Designing a nanobody against tRNA-(Ms[2]io[6]A)-hydroxylase

An acidic, largely helical surface poses a chemical problem: its carboxylates are costly to strip of water, yet the nonpolar atoms between them offer useful packing. Such was the site on tRNA-(Ms[2]io[6]A)-hydroxylase, approached here with a nanobody. All structures, and all judgments of whether binding rose, fell or held, came from computation rather than measurement.

Target sequence: MTDVLSAIHEFLPCRTPKRWIENALANQDLMLIDHAHCEKKAASTALSLMYRYVDNTDLLNKMSRLAREELRHFEQVLAIMKKRKVRYDHLTPARYAAGLRKEVRAEDPGRLVDVLVVGAIIEARSCERFAALAPHLDDKLADFYTGLLKSEARHYQDYLTLAEQAAGGAIDDRIEAFLTIEKSLIESPDTEFRFHSGPVA

Starting nanobody: QVQLVESGGGLVQAGGSLRLSCAASGSIGFRTTRGWYRQAPGKQRELVAAIGTFGFIKYADSVKGRFTISRDNAKNTVYLQMNSLKPGDTAVYYCNLKQRRLFQGDEYWGQGTQVTVSS

Co-folded model of the target and the binder:
């Protein structure tokens, strides 16, 4: 566990800004609503990959498992929200996923490599943010986020495994291209607080 | 700094087998590509096999089906199992480690170990 978090800190270009943590702690209802949306979107992305890449058995199995785990997490967040009287509702998305996907290459195998790298980055940031938040949260939510850390770290590893396989080699140039974008999305001022947003004034 | 130490080279008859080992120590990052390269006299150093942290494996066409790269993460050691050796496999074999940290790329080489395949 500790080794995986250390790997994620080495992988990501920056830590979550302190201001974003303050935003999250002041807006825990919105944090939970958007977190639930993110789990569902992650499952949807996994299913989309399974529909498109039918000849990749390892991808099919890993994405099927990932989708089931993300939907389980979605239900767990909904249960926490119910206990806290937080109503699940529509939200406009953060700039984060769209910003990362902007540079995805148009043609396979480059497209697949890039989508999987973006997936790994999203999982890594989620893991980093769960760990950054946990010390500041009440015991119940802190325990839940600590538990999610393990799943998100596994998803991060699965995405990178599939990306290296699709590329047939090292993917560092693509990782670094997306991490340059990711750093800006995480550090630059944002207009709305979301789980993957930048800091809000 | 990373240090790489190869072992397992030697003289072997054609058709025989050898297992090379490459132990790594020092400041090793979490995202690496480990590999074996070889250089015969008068030739350029060429990739033999590579293995990534997340499991990609690549072989030179000339060794595919005969050589197997593997790793033991607990020992920070990468292996090259060389079967059905041919005189053309005679070379100095070098282990290699490439890593990236915070957009900084590092590459390290071992000292080399001689493999000689007699006819």
């Amino acid at each position: 566990m500790t080794d995986v978090l250390s790997a994620i800190h080495e992988f990501l270009p920056c830590r979550t800004p302190k201001r974003w943590i303050e935003n999250a702690l002041a807006n825990q209802d919105l944090m939970l609503i958007d977190h639930a949306h993110c789990e569902k979107k992650a499952a949807s992305t996994a299913l989309s990959l399974m529909y498109r890449y039918v000849d990749n058995t390892d991808l099919l199995n890993k994405m099927s498992r990932l989708a089931r785990e993300e939907l389980r997490h979605f239900e767990q967040v909904l249960a926490i929200m119910k206990k806290r009287k937080v109503r699940y509702d529509h939200l406009t998305p953060a700039r984060y996923a769209a910003g990362l996907r902007k540079e995805v290459r148009a043609e396979d195998p480059g497209r697949l490599v890039d989508v999987l790298v973006v997936g790994a980055i999203i999982e890594a940031r989620s893991c980093e943010r769960f760990a950054a938040l946990a010390p500041h949260l009440d015991d119940k939510l802190a325990d839940f986020y600590t538990g999610l850390l393990k799943s998100e770290a596994r998803h991060y590893q699965d995405y990178l495994t599939l990306a290296e396989q699709a590329a047939g080699g090292a993917i560092d140039d693509r990782i670094e291209a997306f991490l340059t974008i990711e750093k800006s999305l995480i550090e630059s001022p944002d207009t709305e607080f979301r789980f993957h947003s930048g800091p809000v004034a | 700094q990373v240090q790489l130490v190869e072992s397992g080279g030697g003289l072997v008859q054609a058709g025989g087998s050898l297992r090379l080992s490459c132990a790594a120590s020092g400041s090793i990052g979490f995202r690496t590509t480990r590999g074996w390269y070889r250089q015969a006299p008068g030739k350029q150093r060429e990739l033999v096999a590579a293995i990534g942290t997340f499991g990609f494996i690549k072989y030179a066409d000339s060794v595919k089906g005969r050589f197997t790269i593997s790793r033991d993460n607990a020992k920070n050691t990468v292996y090259l199992q060389m079967n059905s050796l041919k005189p053309g496999d005679t070379a100095v074999y070098y282990c290699n480690l490439k890593q990236r940290r915070l957009f900084q790329g590092d590459e390290y080489w071992g000292q080399g170990t001689q493999v000689t395949v007699s006819s």

Numbering runs sequentially along each chain, without an antibody scheme. Each variant was built on the current lead, initially the starting nanobody, and compared with it.

(1) The first variant carried F56Y/R101G. In the binder, Phe56 of CDR2 had packed against target Glu164, Gly169 and Ala170, and Arg101 of CDR3 against target Glu10. The predicted outcome was a steep decline in binding. No reliable complex emerged. Glycine may have loosened CDR3 while removing a favorable charge, but the two substitutions could not be separated here.

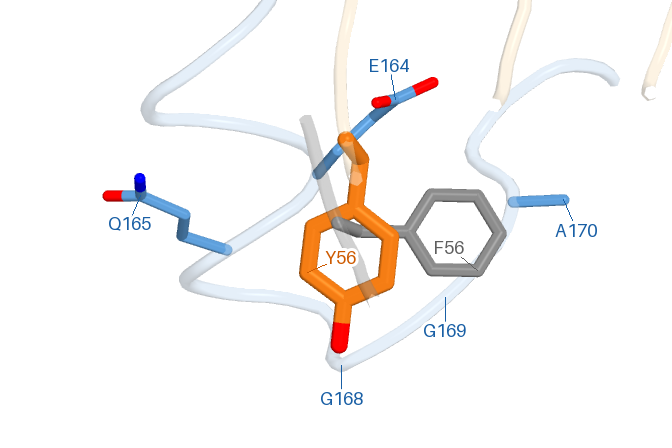
F56Y near Glu164, Gly169 and Ala170, with the old side chain gray, the new one orange and target residues blue. The close-ups each come from a single predicted structure, whose polar contacts are dashed; the text follows the consensus of the predictions, so the two can differ.

(2) R100I/R101E replaced both CDR3 arginines. Arg100 had lain against target Asp172 and formed salt bridges with Asp173 and Glu176, while Arg101 touched Glu10. This binder was predicted to bind far worse than the current lead. Its placement was uncertain, but trading two positive charges for a hydrocarbon and an acid plausibly suited these carboxylates poorly.

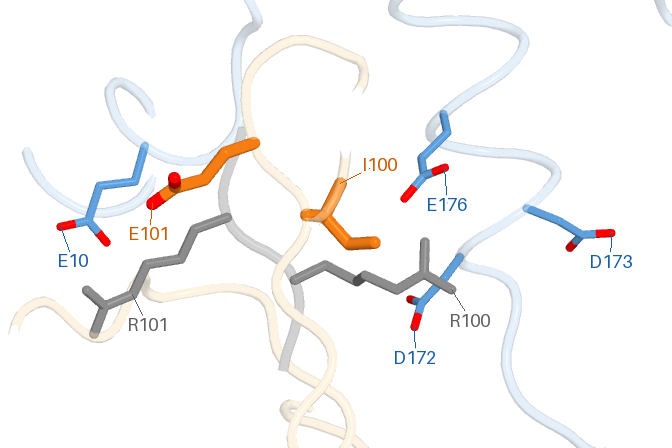
R100I/R101E with target Glu10, Asp172, Asp173 and Glu176.

(3) R100K/F103W altered the same salt-bridging arginine and Phe103, which had rested on target Pro13, Glu176 and Leu179. Modelled binding was impaired, and no dependable pose was found. Although charge and aromaticity were preserved, lysine lacks arginine's broad hydrogen-bonding group and tryptophan needs more room. Either could have mattered.

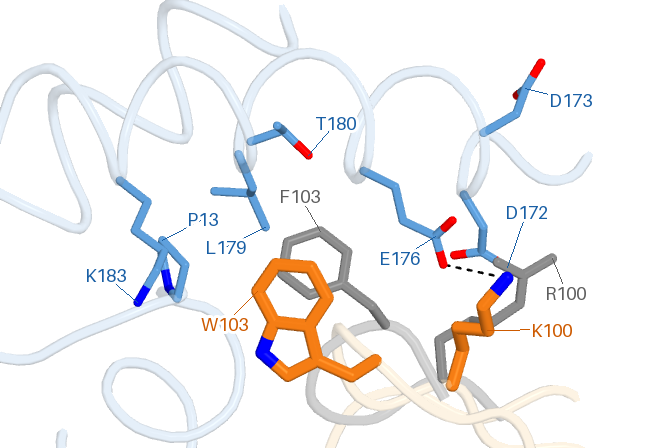
R100K/F103W with target Pro13, Asp172, Asp173, Glu176 and Leu179.

(4) T33L/T53S changed binder threonines in CDR1 and CDR2, neither in steady contact with the target. The complex showed weaker predicted binding. Leu33 only grazed target Ala170, and Ser53 grazed Glu164, which did little to explain the loss.

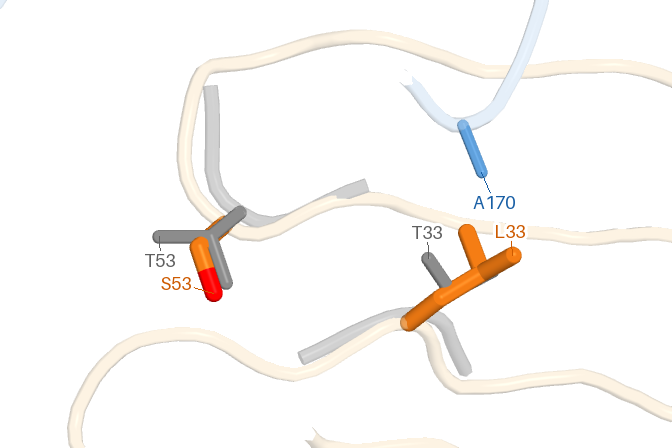
T33L/T53S with target Ala170.

(5) R101Y alone replaced the arginine lying against target Glu10. Predicted recognition of the target deteriorated sharply, leaving no credible pose. With the glycine and glutamate variants, this suggested that position 101 benefited from a long, positive side chain beside the acid.

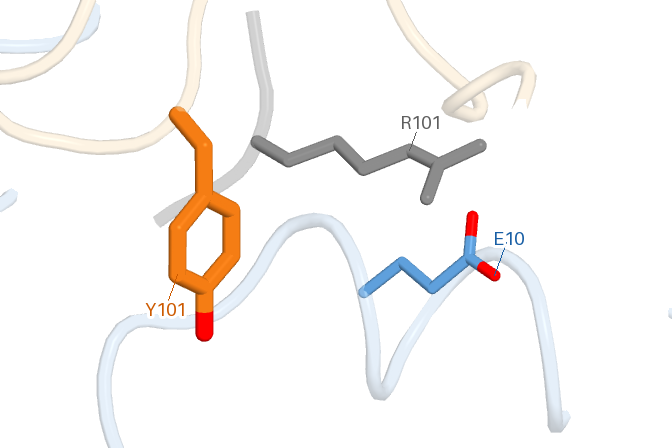
R101Y with target Glu10.

(6) R100P/R101N again removed the arginines facing target Asp172, Asp173, Glu176 and Glu10. The computed result was a large drop in binding. The binder could not be placed with confidence. Both charges were gone, and proline may also have distorted the loop.

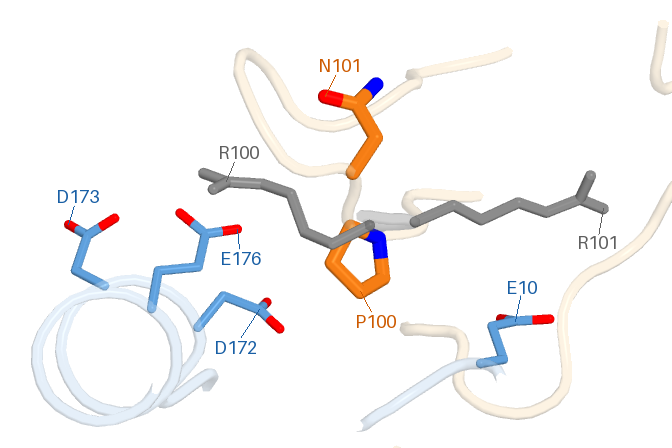
R100P/R101N laid onto the current lead's pose, with target Glu10, Asp172, Asp173 and Glu176.

(7) F56Y alone added a hydroxyl to the ring that had touched target Glu164, Gly169 and Ala170. The binder was predicted to bind better and became the current lead. Tyr56 packed against Glu164, Gln165, Gly168 and Gly169, and both it and binder Thr53 gained backbone hydrogen bonds to Glu164. Binder Phe54 exchanged target Tyr156 and Gln157 for Ile171 and Ile175, while Phe103 lost Leu179. A more polar ring apparently seated CDR2 better at this helix end. The result also implicated R101G in the first variant's decline.

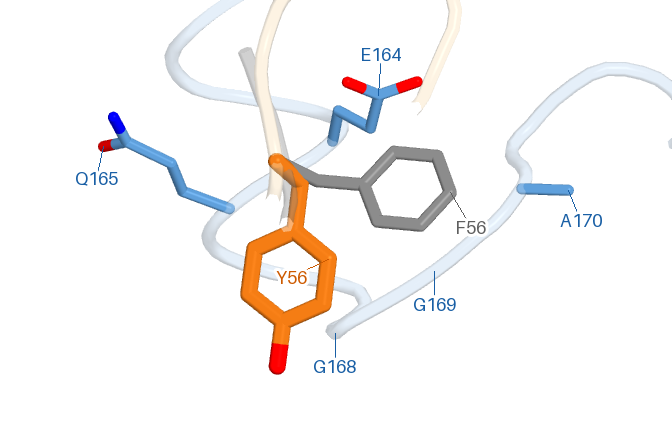
F56Y with target Glu164, Gln165, Gly168, Gly169 and Ala170.

(8) G29F/G52A replaced two binder glycines, which had only brushed target Glu10 and Glu164, respectively. Modelled binding improved, and both substitutions were carried forward. The new residues still made only glancing contact. Elsewhere, binder Arg31 gained packing against target Ile175 and Glu176, while Phe30 lost Ser6 and Phe54 lost Ile171 and Ile175. Replacing glycines may have steadied the loops, though neither substitution could be credited alone.

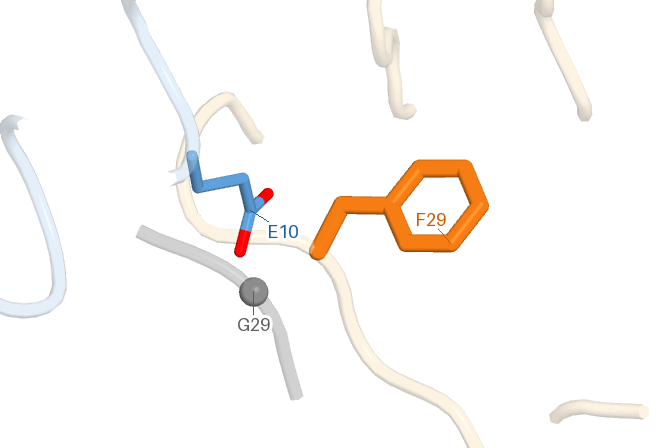
G29F with target Glu10.

(9) A52H enlarged the alanine at the fringe of target Glu164. The complex showed severely impaired binding in the prediction, and no trustworthy pose remained. A position that accommodated glycine and alanine probably lacked room for an imidazole ring.

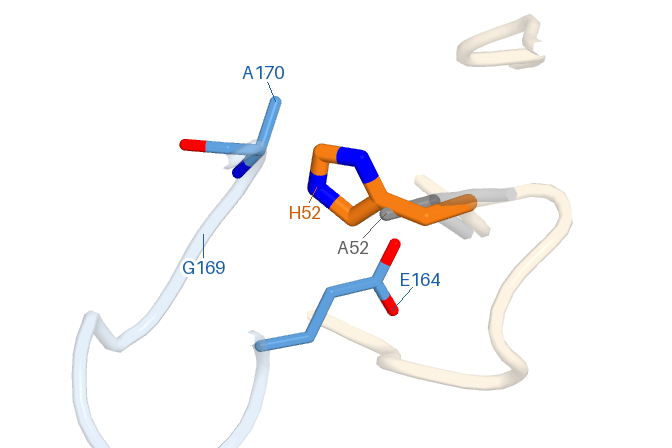
A52H laid onto the current lead's pose, with target Glu164, Gly169 and Ala170.

(10) L102H/F103Y changed CDR3 where Leu102 had packed against target Pro13 and Leu179, and Phe103 against Glu176. Predicted recognition continued essentially unaltered, so the current lead stayed. His102 hydrogen-bonded to the backbone of target Glu10 and Leu12, packed against Leu12 and Pro13, and made a backbone hydrogen bond to Glu176. However, Tyr103 scarcely reached Glu176, binder Arg100 lost its salt bridge to that residue, and Arg31 lost its packing on Ile175 and Glu176. Gains and losses seemingly cancelled.

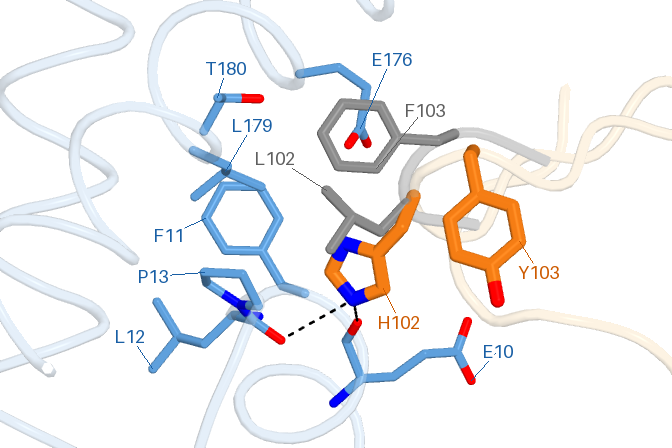
L102H/F103Y with target Glu10, Leu12, Pro13, Glu176 and Leu179.

(11) R31D reversed the charge of a CDR1 residue that had formed salt bridges with target Asp172 and Glu176 and packed against Ile175 and Glu176. The predicted outcome was a major decline, with no convincing arrangement of the complex. A short carboxylate would likely both forfeit the bridges and repel the former partners.

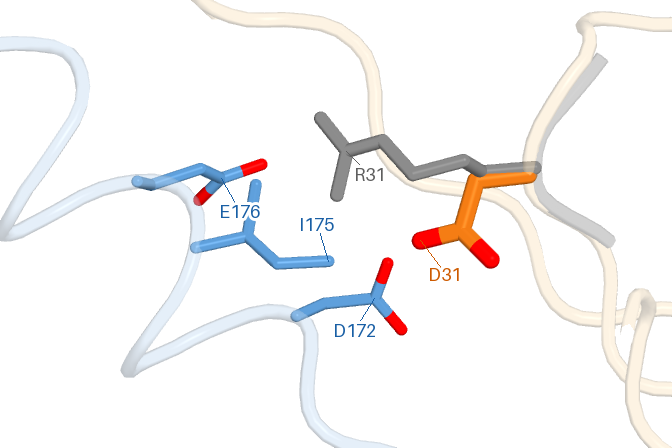
R31D laid onto the current lead's pose, with target Asp172, Ile175 and Glu176.

(12) F29M/F54M removed two binder rings. Phe29 had skimmed target Glu10, whereas Phe54 had packed against Leu160 and Glu164, with backbone hydrogen bonds to Thr161 and Glu164. The variant was expected to bind far worse than the current lead, and its pose was unresolved. Flexible methionine may have been a poor replacement for the flat ring at 54, although position 29 could have contributed.

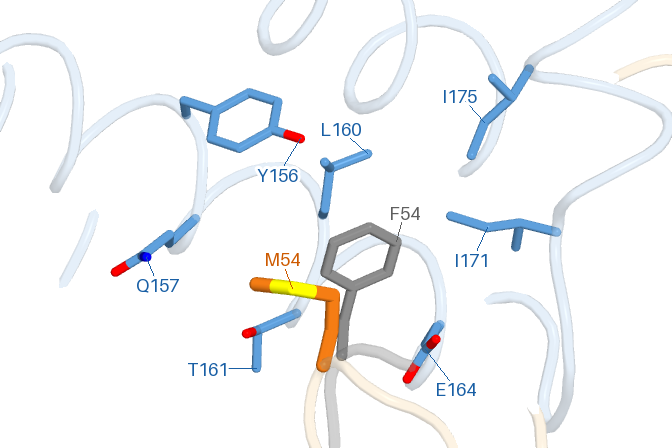
F54M laid onto the current lead's pose, with target Leu160, Thr161 and Glu164.

(13) G55Y/R100Y replaced binder Gly55, whose backbone had hydrogen-bonded to target Glu164, and Arg100, which had bridged Asp173 and Glu176 while touching Asp172. Computed binding was greatly impaired. Tyr55 kept the hydrogen bond and Tyr100 still touched Asp172, but the salt bridges vanished. Binder Arg31 and Phe103 also lost packing on Glu176, and Phe54 lost its bond to Thr161. The missing charge was a likely cause, possibly compounded by strain at position 55.

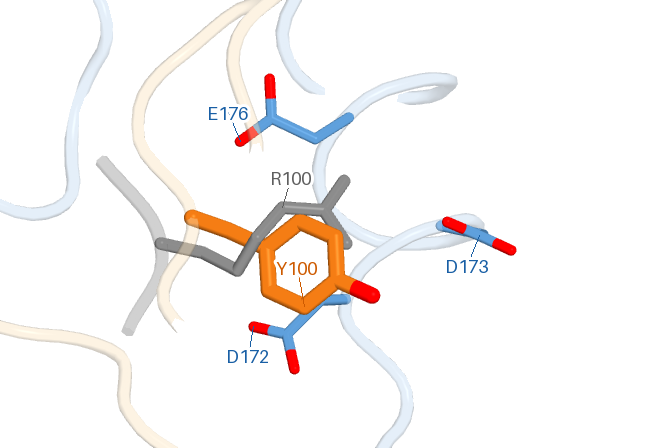
R100Y with target Asp172, Asp173 and Glu176.

(14) T53S/L102N changed binder Thr53, whose backbone had bonded to target Glu164, and Leu102, which had touched Pro13 and Leu179. The complex showed improved predicted binding, making this the current lead. Ser53 retained the hydrogen bond, while Asn102 made no lasting contact. Binder Phe103 regained Leu179 and Phe30 regained Ser6, although Arg31 lost packing on Ile175 and Glu176, and Arg100 lost its bridge to Asp173. Perhaps removing leucine freed space for Phe103, but the contacts did not clearly explain the gain.

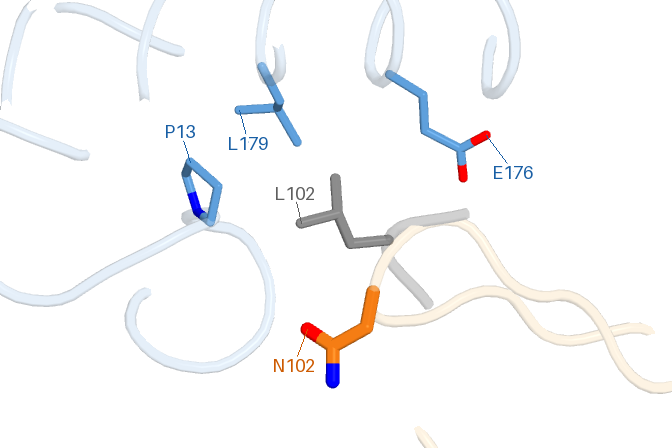
L102N with target Pro13, Glu176 and Leu179.

(15) F54I/F103N replaced Phe54, which had lain on target Leu160 and Glu164 and bonded through its backbone to Thr161 and Glu164, and Phe103, which had covered Pro13, Glu176, Leu179 and Thr180. Predicted recognition deteriorated drastically, and no reliable complex formed in the model. Losing two rings probably left too little nonpolar packing, though their shares were unknown.

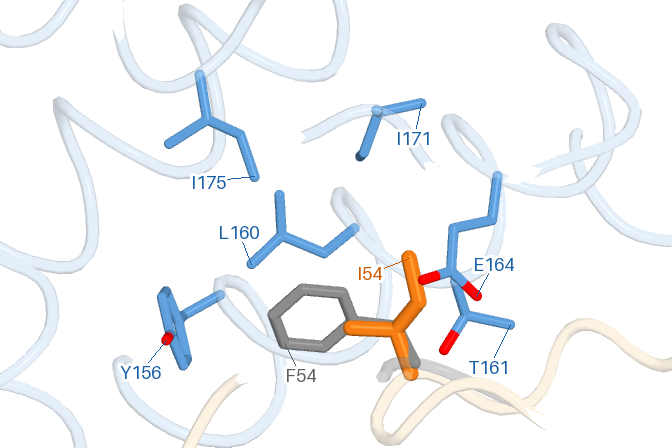
F54I laid onto the current lead's pose, with target Leu160, Thr161 and Glu164.

Variant 14 was the best overall, carrying G29F/G52A/T53S/F56Y/L102N. It was predicted to bind far better than the starting nanobody, with a confidently modelled interface.

Final nanobody: QVQLVESGGGLVQAGGSLRLSCAASGSIFFRTTRGWYRQAPGKQRELVAAIASFGYIKYADSVKGRFTISRDNAKNTVYLQMNSLKPGDTAVYYCNLKQRRNFQGDEYWGQGTQVTVSS

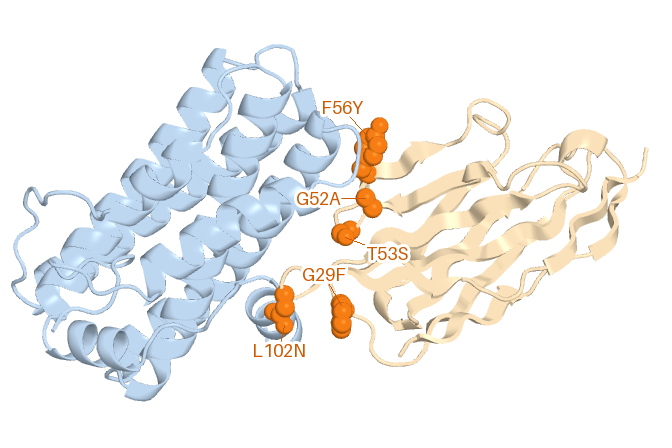
The final complex, with the target pale blue, the binder pale orange and side chains that differ from the start as orange spheres.

For this target, the predictions favored positive charge supported by aromatic packing. Binder Arg31 paired with target Asp172 and Glu176, Arg100 paired with Glu176, and Arg101 lay against Glu10. Binder Phe30, never varied, covered target Ser6, Ala7 and Glu10, while Phe54 covered Leu160 and Phe103 the patch around Pro13 and Leu179. In CDR2, the favored arrangement was a small residue at 52, tyrosine at 56, and backbone hydrogen bonds from 53 through 56 to target Glu164. Position 102 tolerated polar side chains in the pairs tested.

The predictions argued most directly against an acid at binder position 31, histidine at 52 and tyrosine in place of Arg101. They also disfavored replacing Arg100 or giving up the rings at 54 and 103, although that evidence came only from paired substitutions.